# An antibody Fv against a Prevotellaceae cupin domain-containing protein

The Fv covers a surface made largely of loops on a cupin domain-containing protein from Prevotellaceae. The site takes in a short helical stretch and the loop after it, a histidine-bearing loop, and the end of the target chain. All structures and affinities here are computational predictions, with no assay behind them.

Target sequence: MAYVIKDLQKIVPVPTTHQIGLKQVLLANDETASAVTQIAKTQLLSGEVVEDHVHLTMDEHYLCFSGEGTLWVDGSEIPFTKDTYVLVKAGSKHHLEAISDISFLTIGIAID

Starting Fv: VH: EVQLVESGGGLIQPGGSLRLSCAASGLRVRKYPMSWVRQAPGKGLEWVSVIRILGSTHYADSVKGRFTISRDNSKNTLYLQMNSLRAEDTAVYYCARHDEDGSSWGQGTLVTVSS VL: DIQMTQSPSSLSASVGDRVTITCQASQDIIFVLNWYQQKPGKAPKLLIYDASKLQTGVPSRFSGSGSGTDFTFTISSLQPEDIATYYCQQVYSYPWTFGQGTRLEIK

The predicted pose of the binder on its target:
């Protein structure tokens, strides 16, 4: 097929790998030959915290759809609210705190 | 279910060459960093080499210029080409797949470098 | 290169004991450190990644902690099947390096 179509309304949210928050995977690692490792919509409830992560093999792109939170990157505090885009480069320590219920897009892209 | 199966080990004289293979199932080798790790008899673990998702490679100093990691994505197989072998290269060689949340290892293949 | 110094090199403990193994990195690795168990004749098995995160299917008696340069691996109540050699490995920067290992025996 020349394309892949997914309807978010038909994707059942599942717990994230770290069991904090819910994720709807639009594109899985093995569904593409490209450097994309995952595309997903992620939701956190107010007060939830995703622990510190470091991705040494990929960049991670965030785009906030709704709600409010704080993204911490190498100790820098970044307000993460609707329409905010953040690129977290490979090797940077980061975590996310939800102030309100929040939803956002994540895209992982492998690097050399 | 992820499986990694190494092969190609054996007895070789110093200065010889050998190619190890690691056949993968349950994953695509091009979608994960893949590495070789060795263990000399009675000794600890030593990382040998990695090939990253986009194809860049890294090597331990002890093998640089002599060993080459590669993969064949159509055969879903990882390779280690070992040239100019020395007695100190004698070890069990493991292949491993690395994921953000863990790793998978093969059973190993023995390489013995002896006169 | 980042050297990993593991202590002790061997230890002997009784079933039910709390066992602690330490690992020190020569440079800051944040928390990008793995702990492996290796039983004789077998491949290493990952127990803990990112210093403290338990691999799926690993019993909860295994734990890890630390950040920066100092890391600790703990077995809260030693079981007979825990006889093995344990390794730490930093995967923060190339070359990826292992500690020299800790051989654990049961009295």
């Amino acid at each position: 097929m020349a394309y892949v179509i997914k309807d978010l309304q038909k994707i059942v949210p599942v717990p994230t790998t770290h069991q904090i928050g819910l994720k709807q995977v639009l594109l899985a690692n093995d569904e593409t030959a490209s450097a994309v490792t995952q595309i997903a919509k992620t939701q956190l409830l107010s007060g939830e915290v995703v622990e510190d992560h470091v991705h040494l093999t990929m960049d991670e792109h965030y785009l906030c759809f709704s709600g409010e939170g704080t993204l911490w990157v190498d100790g820098s505090e970044i307000p993460f609210t609707k329409d905010t885009y953040v690129l977290v480069k490979a090797g940077s320590k980061h975590h996310l705190e939800a102030i309100s219920d929040i939803s956002f897009l994540t895209i992982g892209i492998a690097i050399d | 279910e992820v499986q990694l199966v190494e092969s190609g080990g054996g007895l070789i004289q110093p200065g010889g060459s050998l190619r190890l293979s690691c056949a993968a199932s349950g994953l695509r080798v091009r979608k994960y960093p893949m590495s070789w790790v060795r263990q000399a008899p009675g000794k600890g673990l030593e990382w040998v080499s990695v090939i990253r998702i986009l194809g860049s490679t890294h090597y331990a100093d002890s093998v640089k210029g002599r060993f080459t990691i590669s993969r064949d994505n159509s055969k879903n197989t990882l390779y280690l080409q070992m040239n100019s072998l020395r007695a100190e290269d004698t070890a069990v060689y493991y292949c491993a797949r690395h994921d953000e949340d863990g790793s998978s290892w093969g059973q190993g293949t023995l390489v013995t470098v002896s006169s | 290169d980042i050297q990993m110094t593991q202590s002790p090199s061997s230890l002997s403990a009784s079933v039910g004991d709390r066992v602690t193994i330490t690992c020190q990195a020569s440079q800051d690795i944040i928390f990008v450190l793995n702990w492996y168990q290796q039983k004789p004749g077998k491949a290493p098995k990952l127990l803990i990644y990112d210093a403290s995160k338990l691999q799926t299917g690993v019993p909860s008696r295994f734990s890890g902690s630390g950040s920066g340069t100092d890391f600790t691996f703990t077995i809260s109540s030693l079981q007979p099947e825990d006889i093995a050699t344990y390794y730490c490995q930093q995967v923060y920067s190339y070359p990826w390096t292992f500690g020299q290992g800790t051989r654990l025996e049961i009295k």

Numbering runs sequentially along each chain rather than by an antibody scheme. Binder residues are marked VH or VL, and unmarked residues belong to the target. At the start, CDR-H1 faces N29 to V36, CDR-H2 meets L56 and A110 to D112, CDR-H3 reaches T17, H55, T57 and M58, and VL lies against D52 to V54 and K93. Each step mutates the reference, the best design so far, and is compared with it.

## Step 1: VH R52->H, VH L54->N, VL Y49->L

Predicted affinity is much lower, and the reference stays. In CDR-H2, VH R52 hydrogen bonds to the L56 backbone and lies against D112, while VH L54 packs on I111 and D112. Framework residue VL Y49 has no consistent contact. The variant cannot be placed reliably, so its contacts are unknown. Losing a positive charge and a hydrophobic side chain near D112 may both matter.

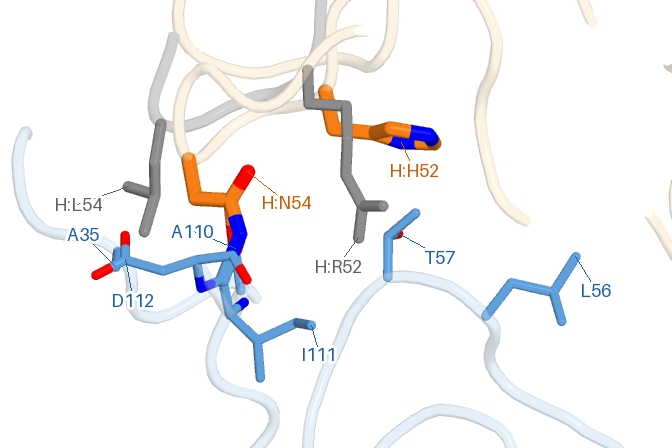
VH L54->N and VH R52->H near target L56, I111 and D112, with old side chains in gray, new ones in orange and target residues in blue. Dashes in these pictures mark polar contacts in a single prediction; the text goes by what most predictions agree on, which may be fewer bonds.

## Step 2: VH R52->Q, VH L54->H, VL V91->I

Again predicted affinity is far lower, with no dependable binding pose. Glutamine is shorter than arginine and uncharged, and histidine is more polar than the leucine it replaces against I111. VL V91, in CDR-L3, only grazes L56 in the reference. The CDR-H2 mutations are the likelier cause, though neither is isolated.

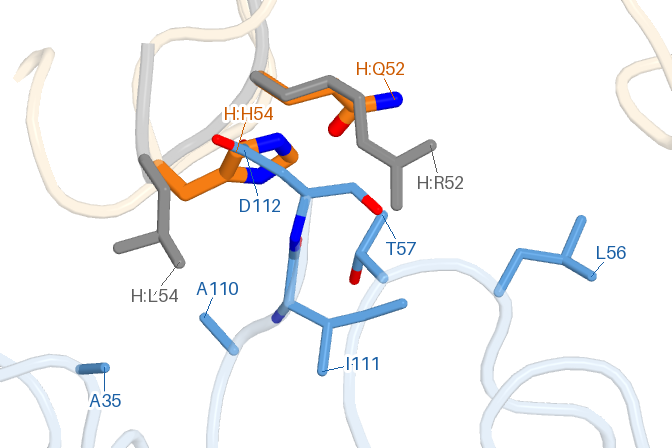
VH L54->H and VH R52->Q near target L56, I111 and D112, with the variant laid onto the reference pose.

## Step 3: VH K31->Q, VH G55->R, VH S56->Y

This combination has much lower predicted affinity. VH K31, in CDR-H1, hydrogen bonds to N29 and to the backbone of N29, T32, S34 and V36, which a neutral glutamine would struggle to reproduce. VH G55 and VH S56 are small residues beside D112, where larger ones could crowd the loop. The model finds no convincing pose, so these explanations remain inferences.

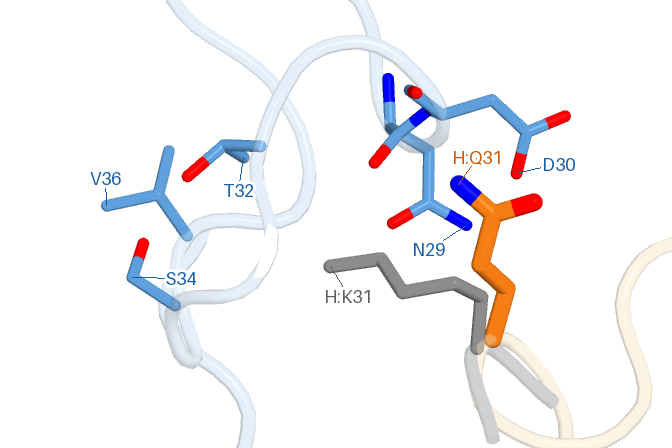
VH K31->Q near target N29, T32, S34 and V36, with the variant laid onto the reference pose.

## Step 4: VL F31->M

Predicted affinity is about the same, so the reference stands. In CDR-L1, the ring of VL F31 rests on D52, H53, V54 and K93. Methionine keeps only D52 and H53, while the VH L54 backbone gains a hydrogen bond to D112. An aromatic ring appears dispensable here.

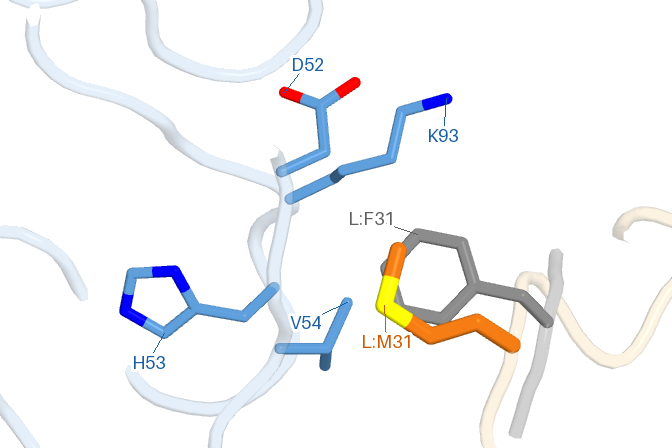
VL F31->M beside target D52, H53, V54 and K93.

## Step 5: VH Y32->W, VH I53->V, VL Y92->F

These leave predicted affinity essentially unchanged. VH Y32 only brushes N29 and D30, whereas tryptophan packs on N29. Valine at VH 53 meets A110 as isoleucine does, and VL 92 stays at the fringe of L56. The swaps preserve each side chain's general character, and none is kept.

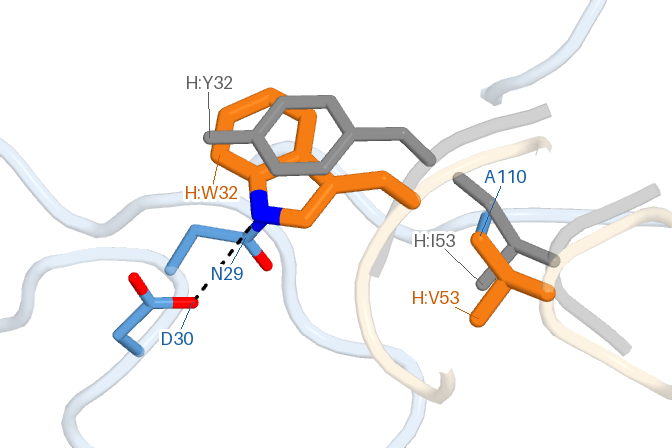
VH Y32->W and VH I53->V near target N29, D30 and A110.

## Step 6: VL F31->Y

There is no appreciable change in predicted affinity. Tyrosine hydrogen bonds to the V54 backbone but packs only on H53. Elsewhere, CDR-H2 gains hydrogen bonds to D112, VH R52 lets go of the L56 backbone, and CDR-H3 loses packing on M58 and T17. Gains and losses seem to cancel, and the reference stays.

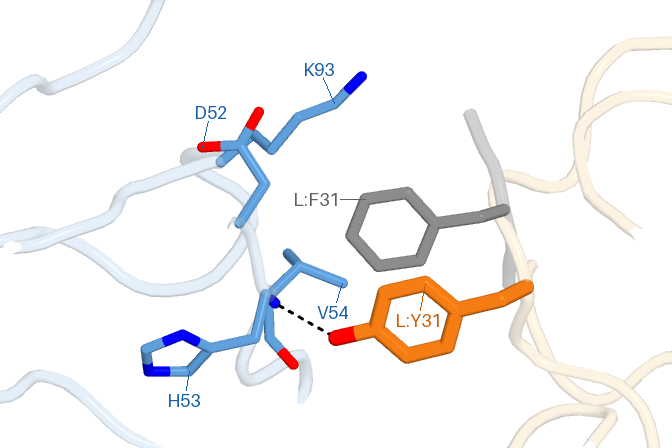
VL F31->Y beside target D52, H53, V54 and K93.

## Step 7: VH I53->P, VH S56->L, VL F31->W

Predicted affinity is lower. Proline gives up the packing of VH I53 on A110 and may constrain CDR-H2. Leucine keeps the backbone hydrogen bond from VH 56 to D112 but loses the one from the serine hydroxyl, and VH R52 releases L56. Tryptophan at VL 31 covers the same residues as phenylalanine, so the cost probably lies in CDR-H2.

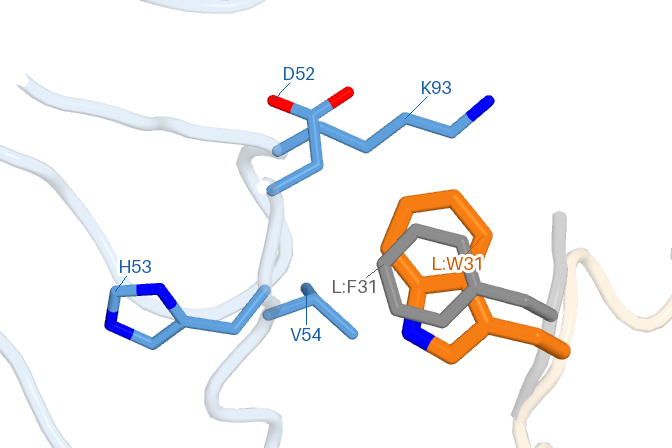
VL F31->W beside target D52, H53, V54 and K93.

## Step 8: VH R52->S

On its own, this mutation makes predicted affinity much lower. Serine hydrogen bonds to D112, but it no longer packs against that residue or reaches the L56 backbone. The L56 bond also disappears in step 6 at no net cost, so arginine's bulk and positive charge beside the acidic D112 are the more plausible reason it matters.

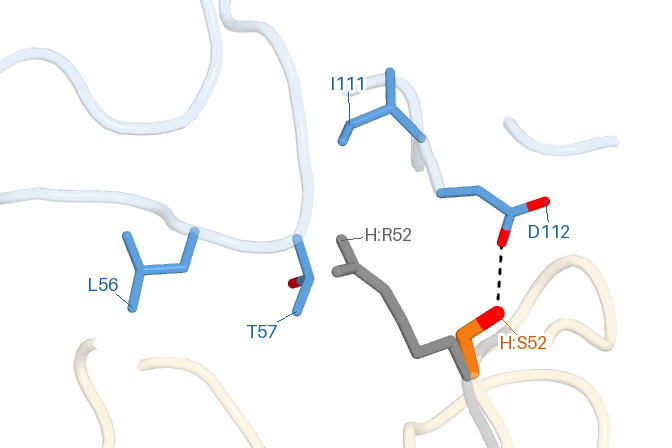
VH R52->S near target L56, T57, I111 and D112.

## Step 9: VH R52->G, VH D101->N, VL V91->S

The variant's predicted affinity is lower than the reference's. Glycine, with no side chain, hardly meets D112. In CDR-H3, asparagine loosens the contact of VH 101 with T17, and VH E100 comes off M58. VL 91 stays marginal to L56. The result fits a need for arginine at VH 52, although the contacts do not explain why the drop is smaller than with serine alone.

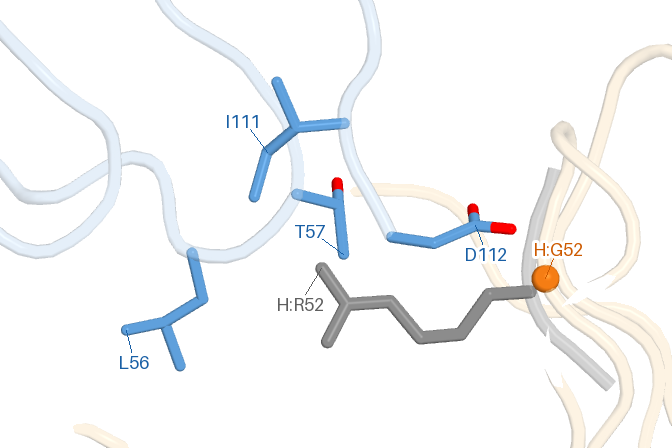
VH R52->G near target L56, T57, I111 and D112.

## Step 10: VH R28->L, VH R52->A, VL F31->Y

Here too predicted affinity is lower. Alanine packs on D112 but offers no charge or side-chain hydrogen bond, and VH S56 stops packing there. New hydrogen bonds to D112 from the VH L54 backbone and VL Y94 do not make up the difference. VH 28 only skims D30 either way, and VL Y31 behaves as in step 6, which leaves VH 52 as the likely cause.

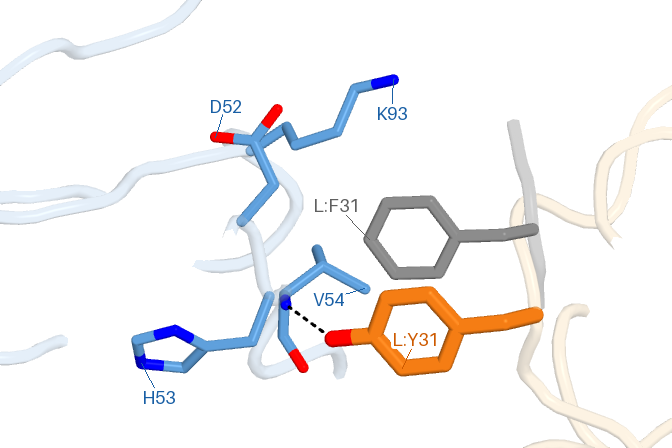
VL F31->Y beside target D52, H53, V54 and K93.

## Step 11: VH I53->R

Predicted affinity is higher, and this design becomes the reference. Isoleucine packs only on A110. Arginine keeps that contact, extends to T37 and hydrogen bonds to T57. Its long aliphatic stem and polar tip seem well matched to this mixed surface. Nearby, VH R52 forms a salt bridge with D112, the VH L54 backbone bonds to D112, and VH R28 bonds to the D30 backbone.

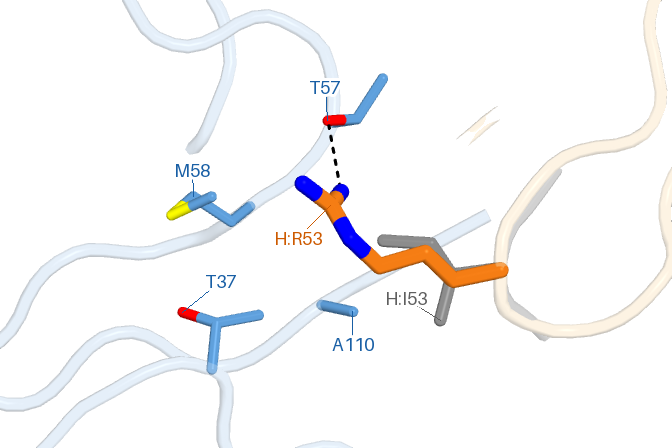
VH I53->R near target T37, T57, M58 and A110.

## Step 12: VH S56->K

Predicted affinity holds about level, and the mutation is not kept. Lysine retains the backbone hydrogen bond and the packing on D112 but loses serine's side-chain bond. No salt bridge appears despite the opposite charges. The serine hydroxyl is apparently replaceable.

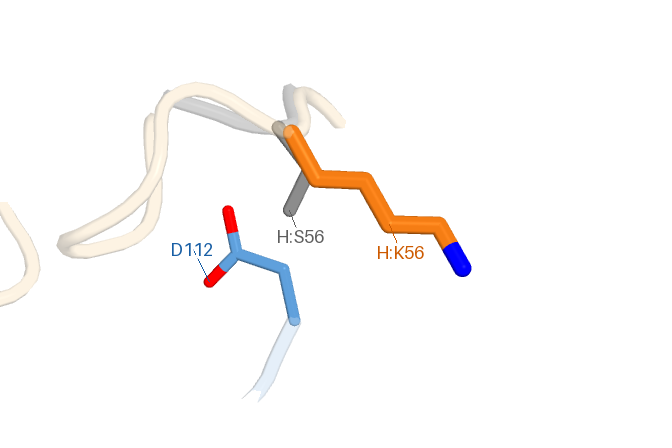
VH S56->K beside target D112.

## Step 13: VH L27->R, VH R28->N, VH K31->D

With these CDR-H1 mutations, predicted affinity is much lower. Aspartate at VH 31 keeps its backbone bond and packing with N29 but loses all of lysine's side-chain hydrogen bonds. A carboxylate would be expected to repel the backbone carbonyls that attract lysine. VH N28 loses arginine's bonds to the D30 and T32 backbone, and VH R27 makes no lasting contact. VH R53 trades its bond to T57 for bonds to N29 and S34.

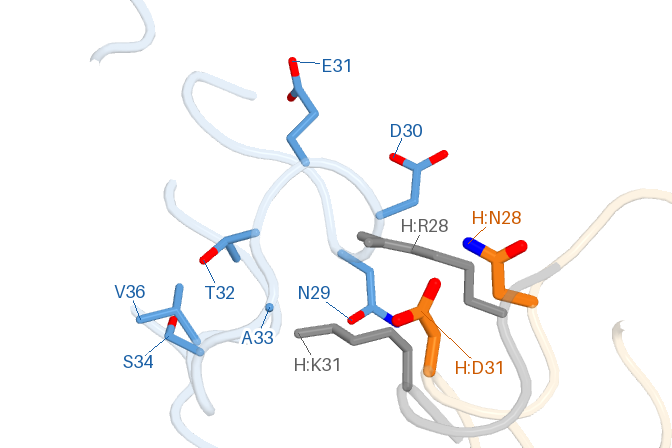
VH K31->D and VH R28->N near target N29, D30, T32, S34 and V36.

## Step 14: VH R28->L, VL I30->L, VL V32->F

Predicted affinity is comparable, so the reference is unchanged. VH L28 packs on D30 without arginine's hydrogen bonds. Phenylalanine turns the light touch of VL V32 on V54 and L56 into real packing, though VL F31 loses D52. VL 30 remains peripheral. Either the VH R28 bonds matter little or the new hydrophobic contact offsets their loss.

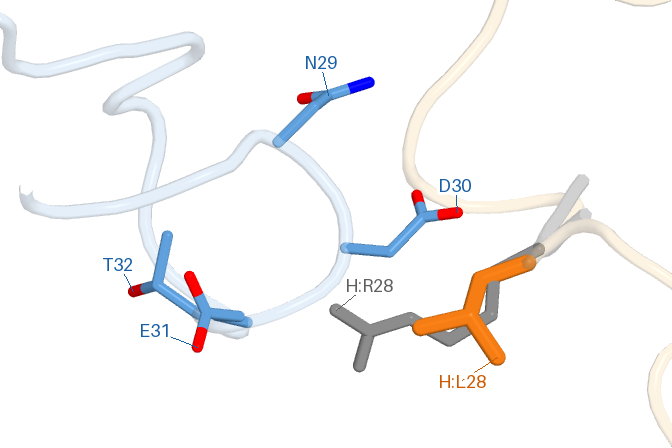
VH R28->L near target N29, D30, E31 and T32.

## Step 15: VH K31->Y, VH D101->T, VL V91->W

The outcome is a much lower predicted affinity. Tyrosine packs on N29 and D30 but makes none of lysine's hydrogen bonds. VH R53 gives up its bond to T57 and bonds instead to N29, S34 and V36, the former partners of VH K31. VH T101 loses a faint contact with T17. VL W91 gains packing on L56, evidently too little to compensate.

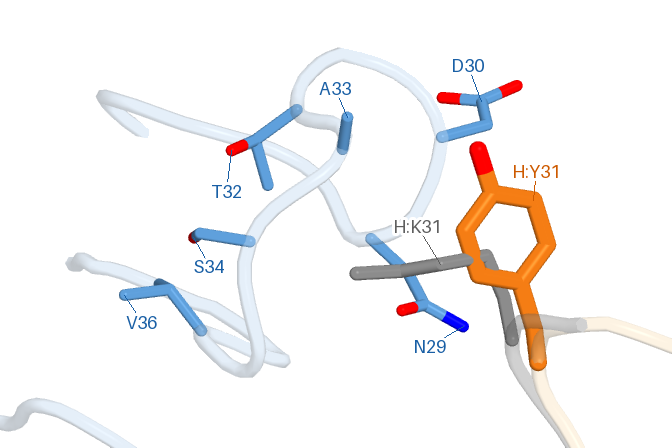
VH K31->Y near target N29, D30, T32, S34 and V36.

## Step 16: VL F31->M

On the reference carrying VH R53, this mutation again leaves predicted affinity about the same and is not kept. Methionine covers D52, H53 and V54, VL I30 takes over K93, and VH Y32 gains a hydrogen bond to D30. This edge of the interface appears to accommodate different nonpolar shapes.

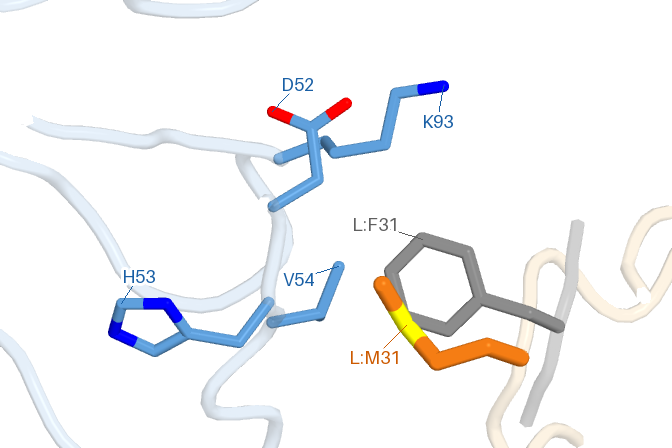
VL F31->M beside target D52, H53, V54 and K93.

## Step 17: VH P33->L, VH S56->K, VL I30->L

Predicted affinity is higher, and the variant becomes the reference. Leucine at VH 33 packs on T57, which proline only grazes. Its neighbour VH Y32 now packs on and hydrogen bonds to D30. VH K56 meets D112 as in step 12, and VL L30 has no persistent contact. VH K31 gives up its bond to the N29 side chain, and VH R52 its packing on T57. Because VH S56->K alone changes little, VH L33 is a plausible source of the gain, but it is not isolated.

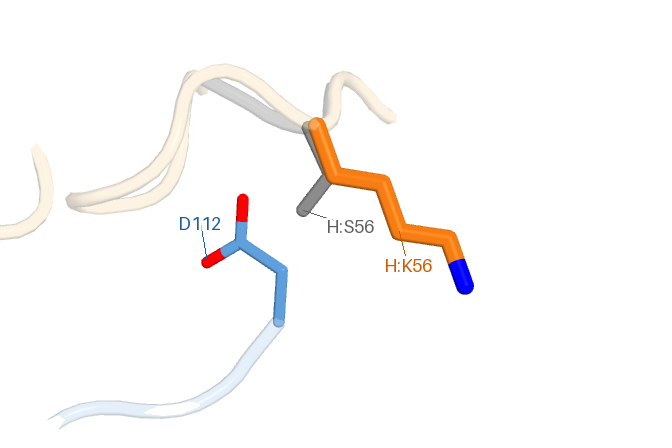
VH S56->K beside target D112.

## Step 18: VH K31->Y

Predicted affinity is far lower, so the reference stays. Tyrosine lies against N29 and D30, but the hydrogen bonds to the backbone of N29, T32, S34 and V36 vanish. VH Y32 loses D30, and VH R53 again shifts toward the vacated site, dropping its bond to the T57 backbone. As a single mutation, this supports the inference that the loop needs lysine's compact, charged donor group.

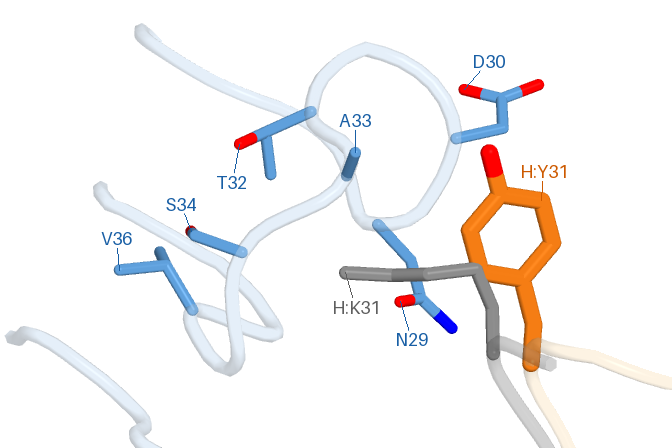
VH K31->Y near target N29, D30, T32, S34 and V36.

## The resulting design

The best design is the one from step 17. It carries VH P33->L, VH I53->R, VH S56->K and VL I30->L. Its predicted affinity is much higher than that of the starting Fv, and its interface is modelled with confidence.

Final Fv: VH: EVQLVESGGGLIQPGGSLRLSCAASGLRVRKYLMSWVRQAPGKGLEWVSVIRRLGKTHYADSVKGRFTISRDNSKNTLYLQMNSLRAEDTAVYYCARHDEDGSSWGQGTLVTVSS VL: DIQMTQSPSSLSASVGDRVTITCQASQDILFVLNWYQQKPGKAPKLLIYDASKLQTGVPSRFSGSGSGTDFTFTISSLQPEDIATYYCQQVYSYPWTFGQGTRLEIK

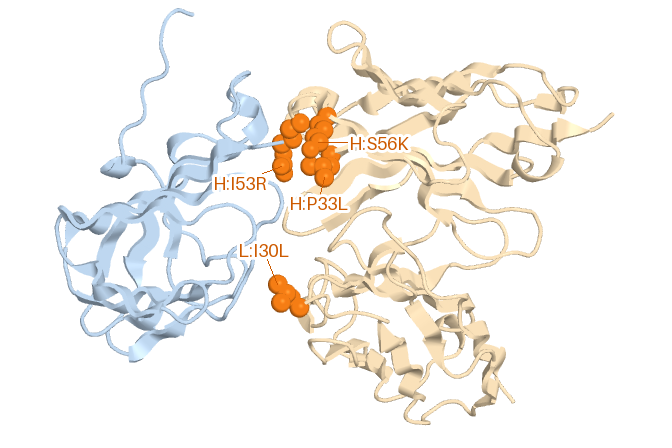
The whole final complex, with the target in pale blue, the Fv in pale orange and side chains that differ from the start as orange spheres.

## What the target wants from a binder

The predictions favor positively charged side chains at three VH positions. VH K31 donates hydrogen bonds to the backbone of N29, T32, S34 and V36. VH R52 forms a salt bridge with D112, while the backbone of VH 54 to 56 also bonds to that residue. VH R53 spans A110 and T57, and outperforms isoleucine.

Around this core, the favored design has VH L33 against T57, VH Y32 on D30 and VH L54 on I111 and D112. VH E100 hydrogen bonds to H55 and T57 throughout the favored designs, but is never mutated. The D52 to V54 patch is more permissive, accepting phenylalanine, methionine or tyrosine at VL 31, and VH 56 takes serine or lysine.

The predictions argue against replacing VH K31 or VH R52, since every variant that does so has lower predicted affinity, even when it gains contacts elsewhere. Proline at VH 53 and polar residues at VH 54 also warrant caution, although they appear only alongside other mutations.